Target, a DUF5666 domain-containing protein from Nitrospirota: MAKNGLRFTTTGLFLLTVLWLCSMASAKDQEPFHVLGTVTSIDAKHIEVKTAKGSVVSLLLTKQVKYKNKGNPKSLDPPAVGDRVIIEASKDEKNKKVIATVVHYSAMRNAPPSR

Starting nanobody (VHH): QVQLVESGGGLVQAGGSLRLSCAASGFTDSDEWMGWYRQAPGKQRELVAAIDKGGGTFYADFVEGRFTISRGNAKNTVYLQMNSLSVEDTAVYYCATQTVTAGGTPYYYWGQGTQVTVSS

Here is the predicted structure of the unmutated complex.
Amino acid sequence: MAKNGLRFTTTGLFLLTVLWLCSMASAKDQEPFHVLGTVTSIDAKHIEVKTAKGSVVSLLLTKQVKYKNKGNPKSLDPPAVGDRVIIEASKDEKNKKVIATVVHYSAMRNAPPSR
Amino acid sequence: QVQLVESGGGLVQAGGSLRLSCAASGFTDSDEWMGWYRQAPGKQRELVAAIDKGGGTFYADFVEGRFTISRGNAKNTVYLQMNSLSVEDTAVYYCATQTVTAGGTPYYYWGQGTQVTVSS
Repeated sequence: MAKNGLRFTTTGLFLLTVLWLCSMASAKDQEPFHVLGTVTSIDAKHIEVKTAKGSVVSLLLTKQVKYKNKGNPKSLDPPAVGDRVIIEASKDEKNKKVIATVVHYSAMRNAPPSR
Repeated sequence: QVQLVESGGGLVQAGGSLRLSCAASGFTDSDEWMGWYRQAPGKQRELVAAIDKGGGTFYADFVEGRFTISRGNAKNTVYLQMNSLSVEDTAVYYCATQTVTAGGTPYYYWGQGTQVTVSS
């Protein structure tokens, strides 16, 4: 569209466009990004989630990831295969990766068995 | 193709209640969940509540039992009952749903948003 077609000018217009895009990119980087589905695999570095359409989304797990189990709020454990999750994520555009930041799930492990 | 239309926002006094509705059209049966997000000026858009086709629900911690998400039976409609509202709940509330494109990339459908304003 027109923004990359404005190559016609040099420093002045380019600088304004870059500053404007940087502000927009910061706001867009804050846009919520969630993945919902069922865990199909998980290890120390990756979680894979099967969505409603049957597609599998792979997300990176970093040391900063937070696990929140609504079924046992005191637990810091990750979900297990088969658990339903909603994952807050961000896109790393530089490496084209999806990074999990908060993993929400609900499991009654370490609680009395559900009826 | 998918369209989400929110309603039910408005001005309410602190301690009051609002019921938000979201009507979705253009869906296929492939979408599994719908939810509500909110965004206050200058802040990140944040998840409020989500519900899947099986009735499983998720709530953000700040909801603290005050909100209830529900789904219409066979309709692609979700509701957010918001009770005990406070000034911190003032935001634009968005209905959302998610699908995944070929290649596994998540894709969101968003409504236009409905303003909720809580006065003290």

The site is a patch of β-strands and nearby loops. The binder's framework residues Tyr37 and Leu47 meet target His34, while CDR3 covers target Phe33 and Val57. In CDR1, Trp33 rests on target Leu36, and Glu32 hydrogen-bonds to the loop backbone at target Ala52. In CDR2, Asp52 forms a salt bridge with target Arg84, and Phe58 lies against target Ile86.

Numbering runs sequentially along each chain, without an antibody scheme. All structures and outcomes here are predictions, with no affinity measurements behind them. Each variant is compared with the template, meaning the best design up to that point.

## Variant 1: W33L and A50Y

W33L with A50Y comes out behind in the prediction. Binder Trp33 covers target Leu36 in the template, and Ala50 in CDR2 just grazes target Leu36 and Ile86. The variant cannot be placed reliably on the target. Losing the broad indole or crowding in a tyrosine could each be responsible.

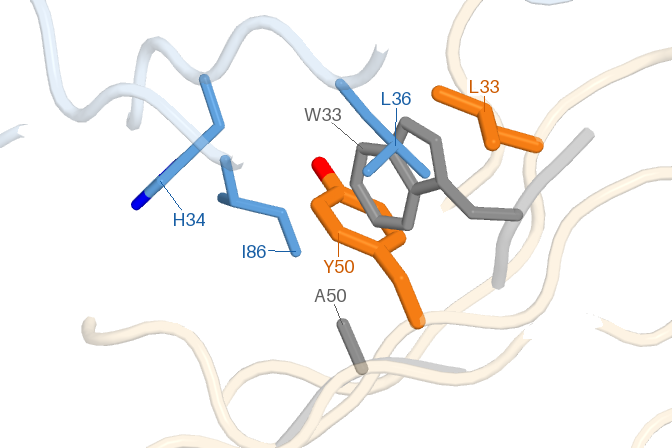
W33L and A50Y, with old side chains gray, new ones orange, and target His34, Leu36 and Ile86 blue. In every panel, a dashed line is a polar contact in that particular model; the description keeps to bonds found in a majority of the models.

## Variant 2: K53A

K53A is predicted to be beneficial and becomes the template. The binder's CDR2 lysine has no stable partner, whereas alanine settles against the target's own Lys53, plausibly relieving repulsion between positive charges. The pose shifts: binder Glu32 gains a hydrogen bond to target Ser55, binder Asp52 meets target Ala52, and binder Asp61 loses its salt bridge to target Lys68.

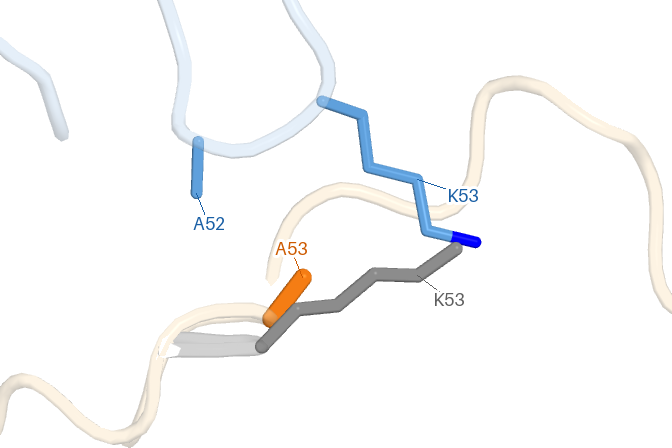
K53A near target Ala52 and Lys53, with the old binder superimposed on the new pose.

## Variant 3: A53Y

A53Y is predicted to be neutral, so alanine stays. Tyrosine leans on target Lys53 just as alanine does. The position evidently has room for a ring but gets nothing extra from it.

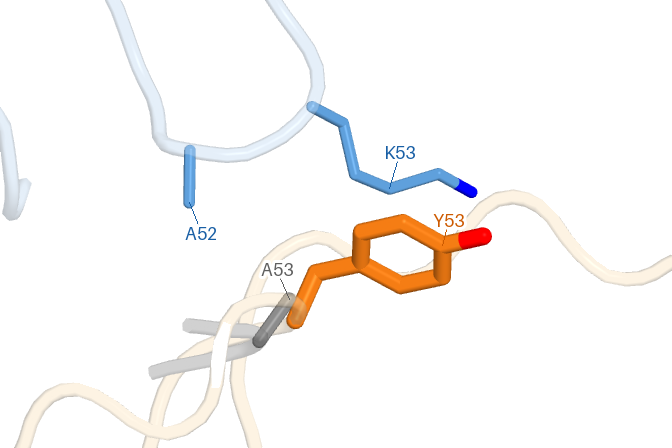
A53Y beside target Ala52 and Lys53.

## Variant 4: E32D and Y108R

Together, E32D and Y108R come out level in the prediction and are not kept. The shorter Asp32 still hydrogen-bonds to target Thr51 but gives up target Ser55 and Lys53. In CDR3, Arg108 lies against target Phe33 as tyrosine did, while its hydrogen bond moves from the backbone of target His34 to that of Pro32.

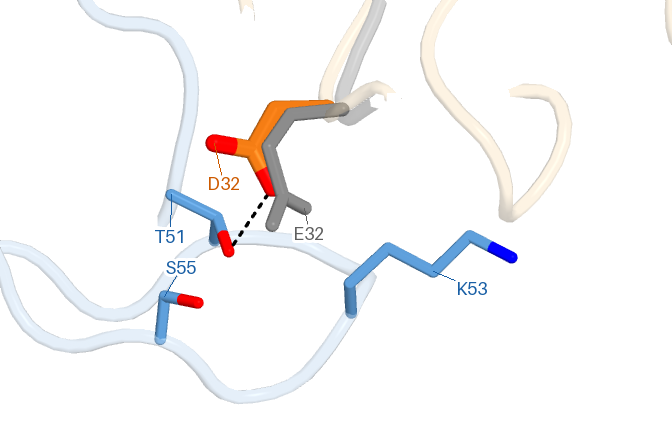
E32D near target Thr51, Lys53 and Ser55, with the old binder superimposed on the new pose.

## Variant 5: D52N

D52N underperforms badly in silico. Binder Asp52 sits against target Ala52 and pairs with target Arg84, and with asparagine the model finds no convincing complex. Since the amide has nearly the same shape but no charge, the lost salt bridge is the likely cause.

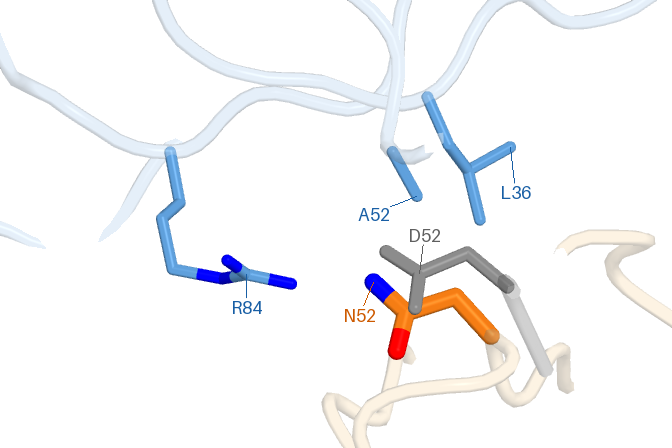
D52N among target Leu36, Ala52 and Arg84.

## Variant 6: T57Q

T57Q performs on a par with the template in silico and is set aside. Thr57 in CDR2 uses its backbone to hydrogen-bond to target Arg84, which glutamine only brushes. A new salt bridge between framework Arg45 and target Glu31 may offset the loss.

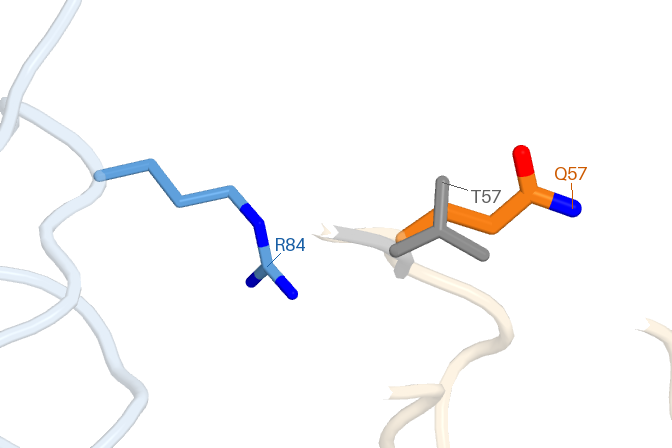
T57Q beside target Arg84.

## Variant 7: E32D

Alone, E32D is predicted to be neutral, and glutamate stays. Aspartate keeps the hydrogen bond to target Thr51 and the packing against Thr51 and Lys53. It drops the bonds to target Ser55 and the Lys53 backbone, which suggests that those are dispensable.

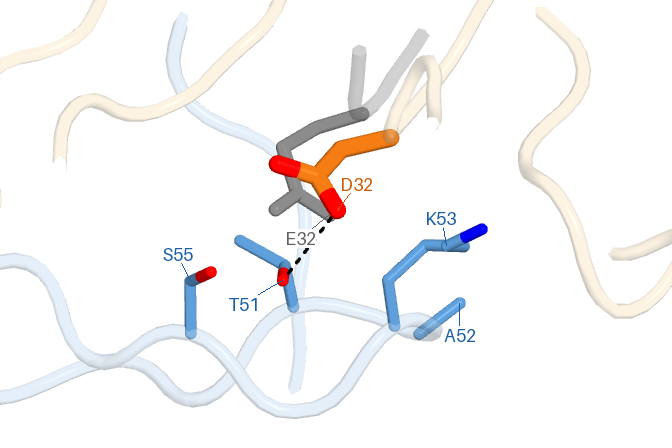
E32D with target Thr51, Ala52, Lys53 and Ser55.

## Variant 8: D29T and D52E

With D29T and D52E, the nanobody is far less likely to bind, by the model. No dependable binding mode emerges. Asp29 in CDR1 only skims target Lys53, so suspicion falls on binder position 52, where a longer acid may not fit between target Ala52 and Arg84. The pair does not isolate that effect.

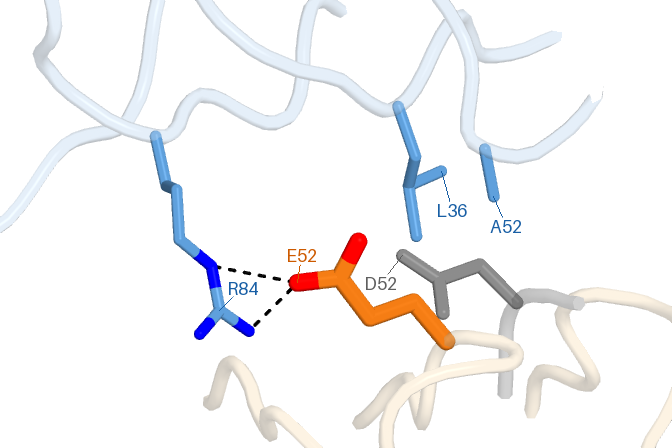
D52E among target Leu36, Ala52 and Arg84.

## Variant 9: P106Y

P106Y finishes even in the prediction, leaving the template unchanged. Tyrosine at this CDR3 position still covers target Phe33 and Val57, but loses target Val98 and the backbone hydrogen bond to target Lys91. Binder Glu32 and Val100 also let go of target Ser55, while binder Tyr108 picks up target Glu31.

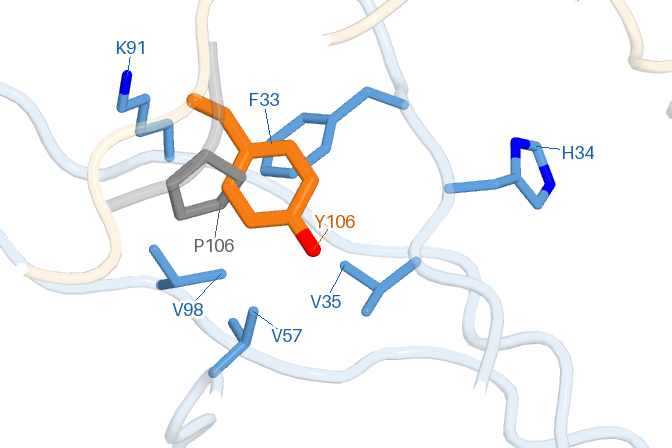
P106Y with target Phe33, Val57, Lys91 and Val98.

## Variant 10: D52W

D52W is predicted to be strongly deleterious. The model cannot dock this variant with any certainty. Tryptophan removes the charge that pairs with target Arg84 and is probably too bulky for the space beside target Ala52.

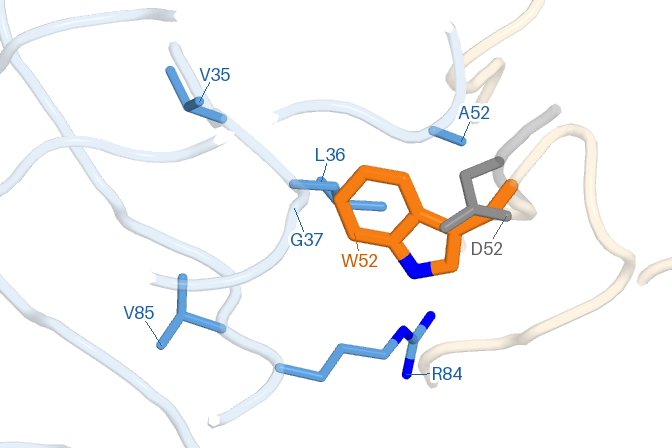
D52W near target Leu36, Ala52 and Arg84, with the variant superimposed on the template's pose.

## Variant 11: G54I and G56Q

G54I plus G56Q leaves the design about as likely to bind, by the model, and neither is retained. In CDR2, Ile54 rests on target Ala52, which glycine hardly reached. Gln56 lies along target Arg84 and hydrogen-bonds to it, replacing the bond from the glycine backbone. The added contact brings no net gain.

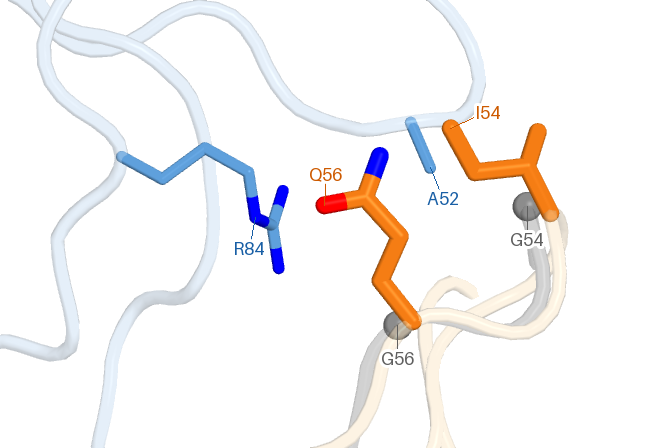
G54I and G56Q beside target Ala52 and Arg84.

## Variant 12: E32D and F58Y

The combination of E32D and F58Y ties with the template in silico and is not carried forward. Binder Asp32 again holds target Thr51 and Lys53 without Ser55. Binder Tyr58 covers target Ile86 as phenylalanine did, so its hydroxyl seems to add little. Framework Tyr37 gains a hydrogen bond to the backbone of target His34.

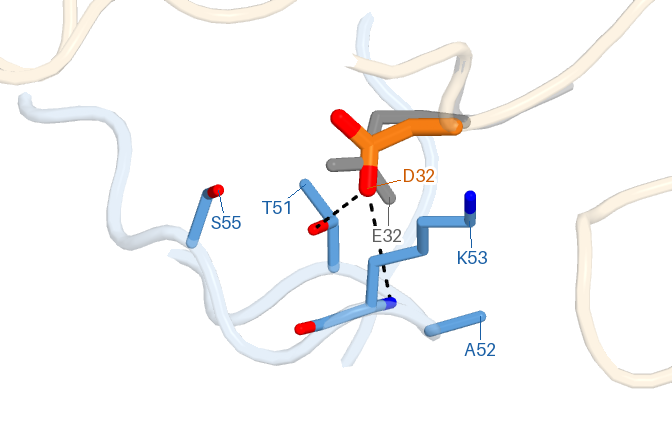
E32D beside target Thr51, Ala52, Lys53 and Ser55.

## Variant 13: A50D

A50D comes out far behind in the prediction. Binder Ala50 makes only glancing contact with target Leu36, yet aspartate leaves no credible complex. Burying a charge beside that hydrophobic residue is probably costly. A position with little contact can still be tightly constrained.

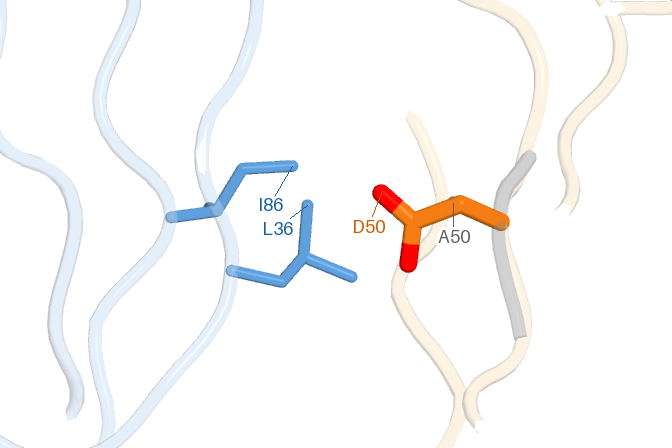
A50D near target Leu36 and Ile86, with the variant superimposed on the template's pose.

## Variant 14: D31I

D31I outperforms the template in silico and is carried forward with K53A. Both old and new residues at this CDR1 position scarcely reach target Lys53. Binder Ser30 now contacts that lysine, while binder Glu32 loses its bond to target Ser55 and binder Pro106 leaves target Phe33. These contacts do not clearly explain the gain.

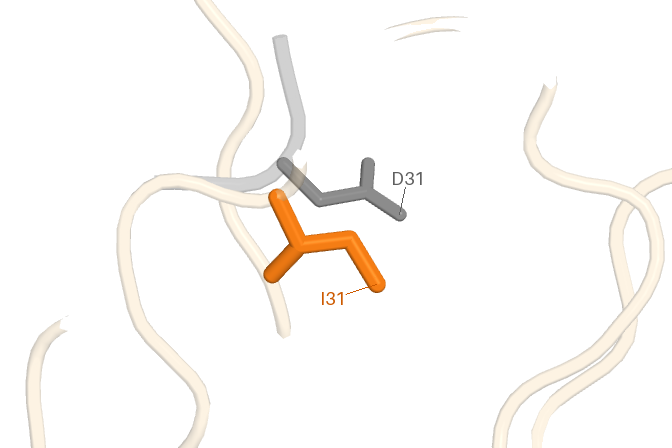
D31I, with the old binder superimposed on the new pose and no target residue near enough to draw.

## Variant 15: E32V

E32V is predicted to be deleterious. Valine still touches target Thr51 and Lys53, but its side chain cannot hydrogen-bond to Thr51 or to the target backbone at Ala52 and Lys53. Given that aspartate is tolerated, a polar grip on this loop appears to matter.

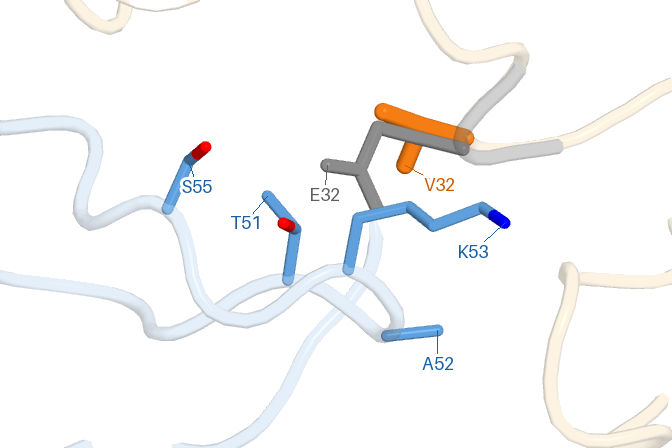
E32V with target Thr51, Ala52, Lys53 and Ser55.

## Variant 16: D52S and G56A

D52S with G56A underperforms in silico. Binder Ser52 loses the salt bridge to target Arg84 and most of the contact with target Ala52. Binder Ala56 touches Arg84 but lacks glycine's backbone hydrogen bond to it. The result fits the other Asp52 replacements, though either mutation could contribute.

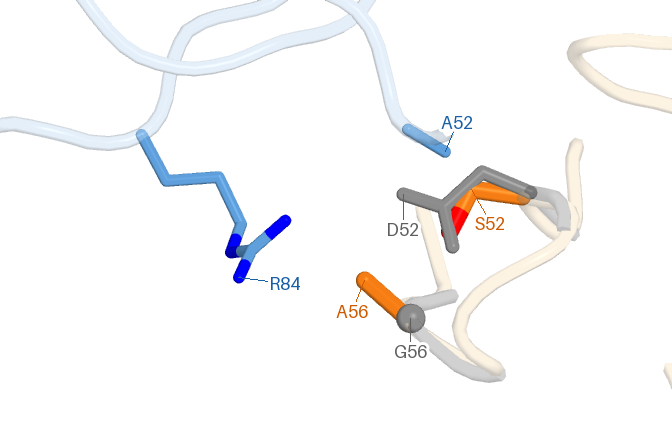
D52S and G56A beside target Ala52 and Arg84.

## Variant 17: G56R and Y108Q

G56R with Y108Q comes out far ahead in the prediction, and both join the template. Binder Arg56 trades glycine's backbone hydrogen bond for packing against target Arg84, bringing like charges together. Binder Gln108 keeps target Phe33 but loses tyrosine's contacts with target His34, and binder Trp33 also stops packing against that histidine.

Arginines can stack despite their charge, which might help here. Still, the contacts do not account for so large a gain, and neither mutation can be credited alone.

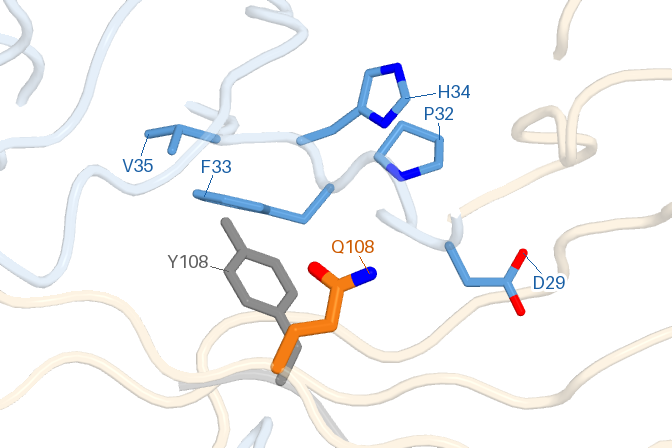
Y108Q with target Pro32, Phe33 and His34.

## Variant 18: E32W

E32W makes the design much less likely to bind, by the model. Tryptophan gives up the hydrogen bonds to the target's Thr51–Lys53 loop and reaches target Leu36, bonding to its backbone. Binder Trp33 and Tyr37 lose their bonds to the backbone of target His34, and binder Asp52 leaves target Ala52. The bulky ring seems to unsettle the wider interface, despite a new contact between binder Trp110 and target Pro32.

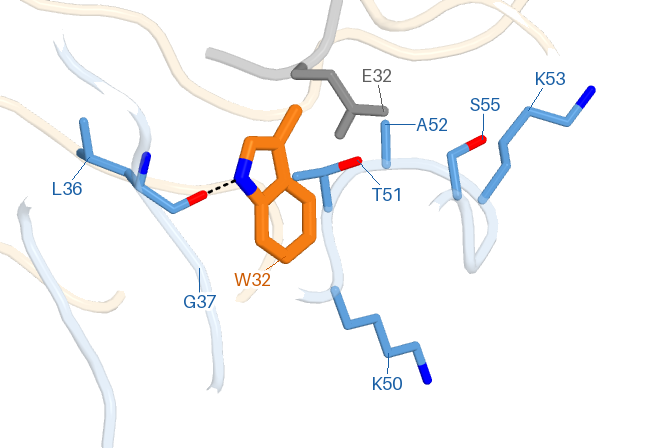
E32W with target Leu36, Thr51, Ala52 and Lys53.

## What this target wants

The best design carries D31I, K53A, G56R and Y108Q. It comes out far ahead of the start in the prediction, with a confidently modelled interface.

Its sequence: QVQLVESGGGLVQAGGSLRLSCAASGFTDSIEWMGWYRQAPGKQRELVAAIDAGGRTFYADFVEGRFTISRGNAKNTVYLQMNSLSVEDTAVYYCATQTVTAGGTPYQYWGQGTQVTVSS

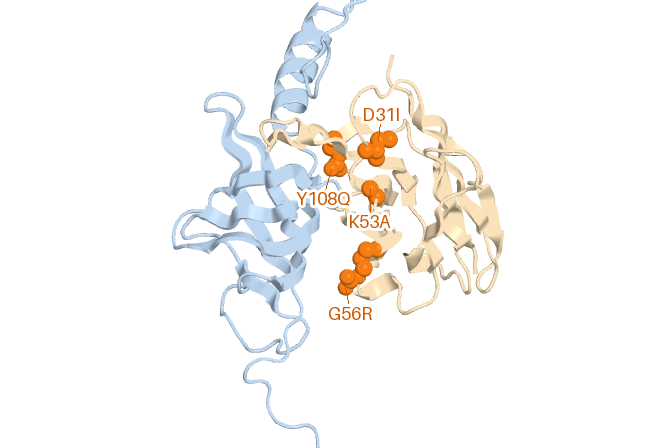
The final complex, with the target pale blue, the binder pale orange, and side chains that differ from the start as orange spheres.

In this model, binder Trp33, Tyr37 and Gln98 hydrogen-bond to the strand backbone at target His34. Binder Val100, Pro106 and Gln108 cover the hydrophobic patch around target Phe33 and Val57, and binder Phe58 covers target Ile86. Framework Arg45 and Asp61 pair with target Glu31 and Lys70, respectively.

The predictions favor aspartate at binder position 52. Every variant replacing it falls behind, although the final model shows it against target Ala52 without a clear salt bridge to Arg84. They also favor an acid of either length at binder position 32 to hold target Thr51, a small nonpolar residue at 50, and an uncharged one at 53 facing target Lys53. Binder Ile31 and the Arg56–Gln108 combination are favored for less evident reasons, and tyrosine is tolerated at 53, 58 and 106.

By the same predictions, the binder should avoid lysine at 53, valine or tryptophan at 32, aspartate at 50, and the pairing of Leu33 with Tyr50.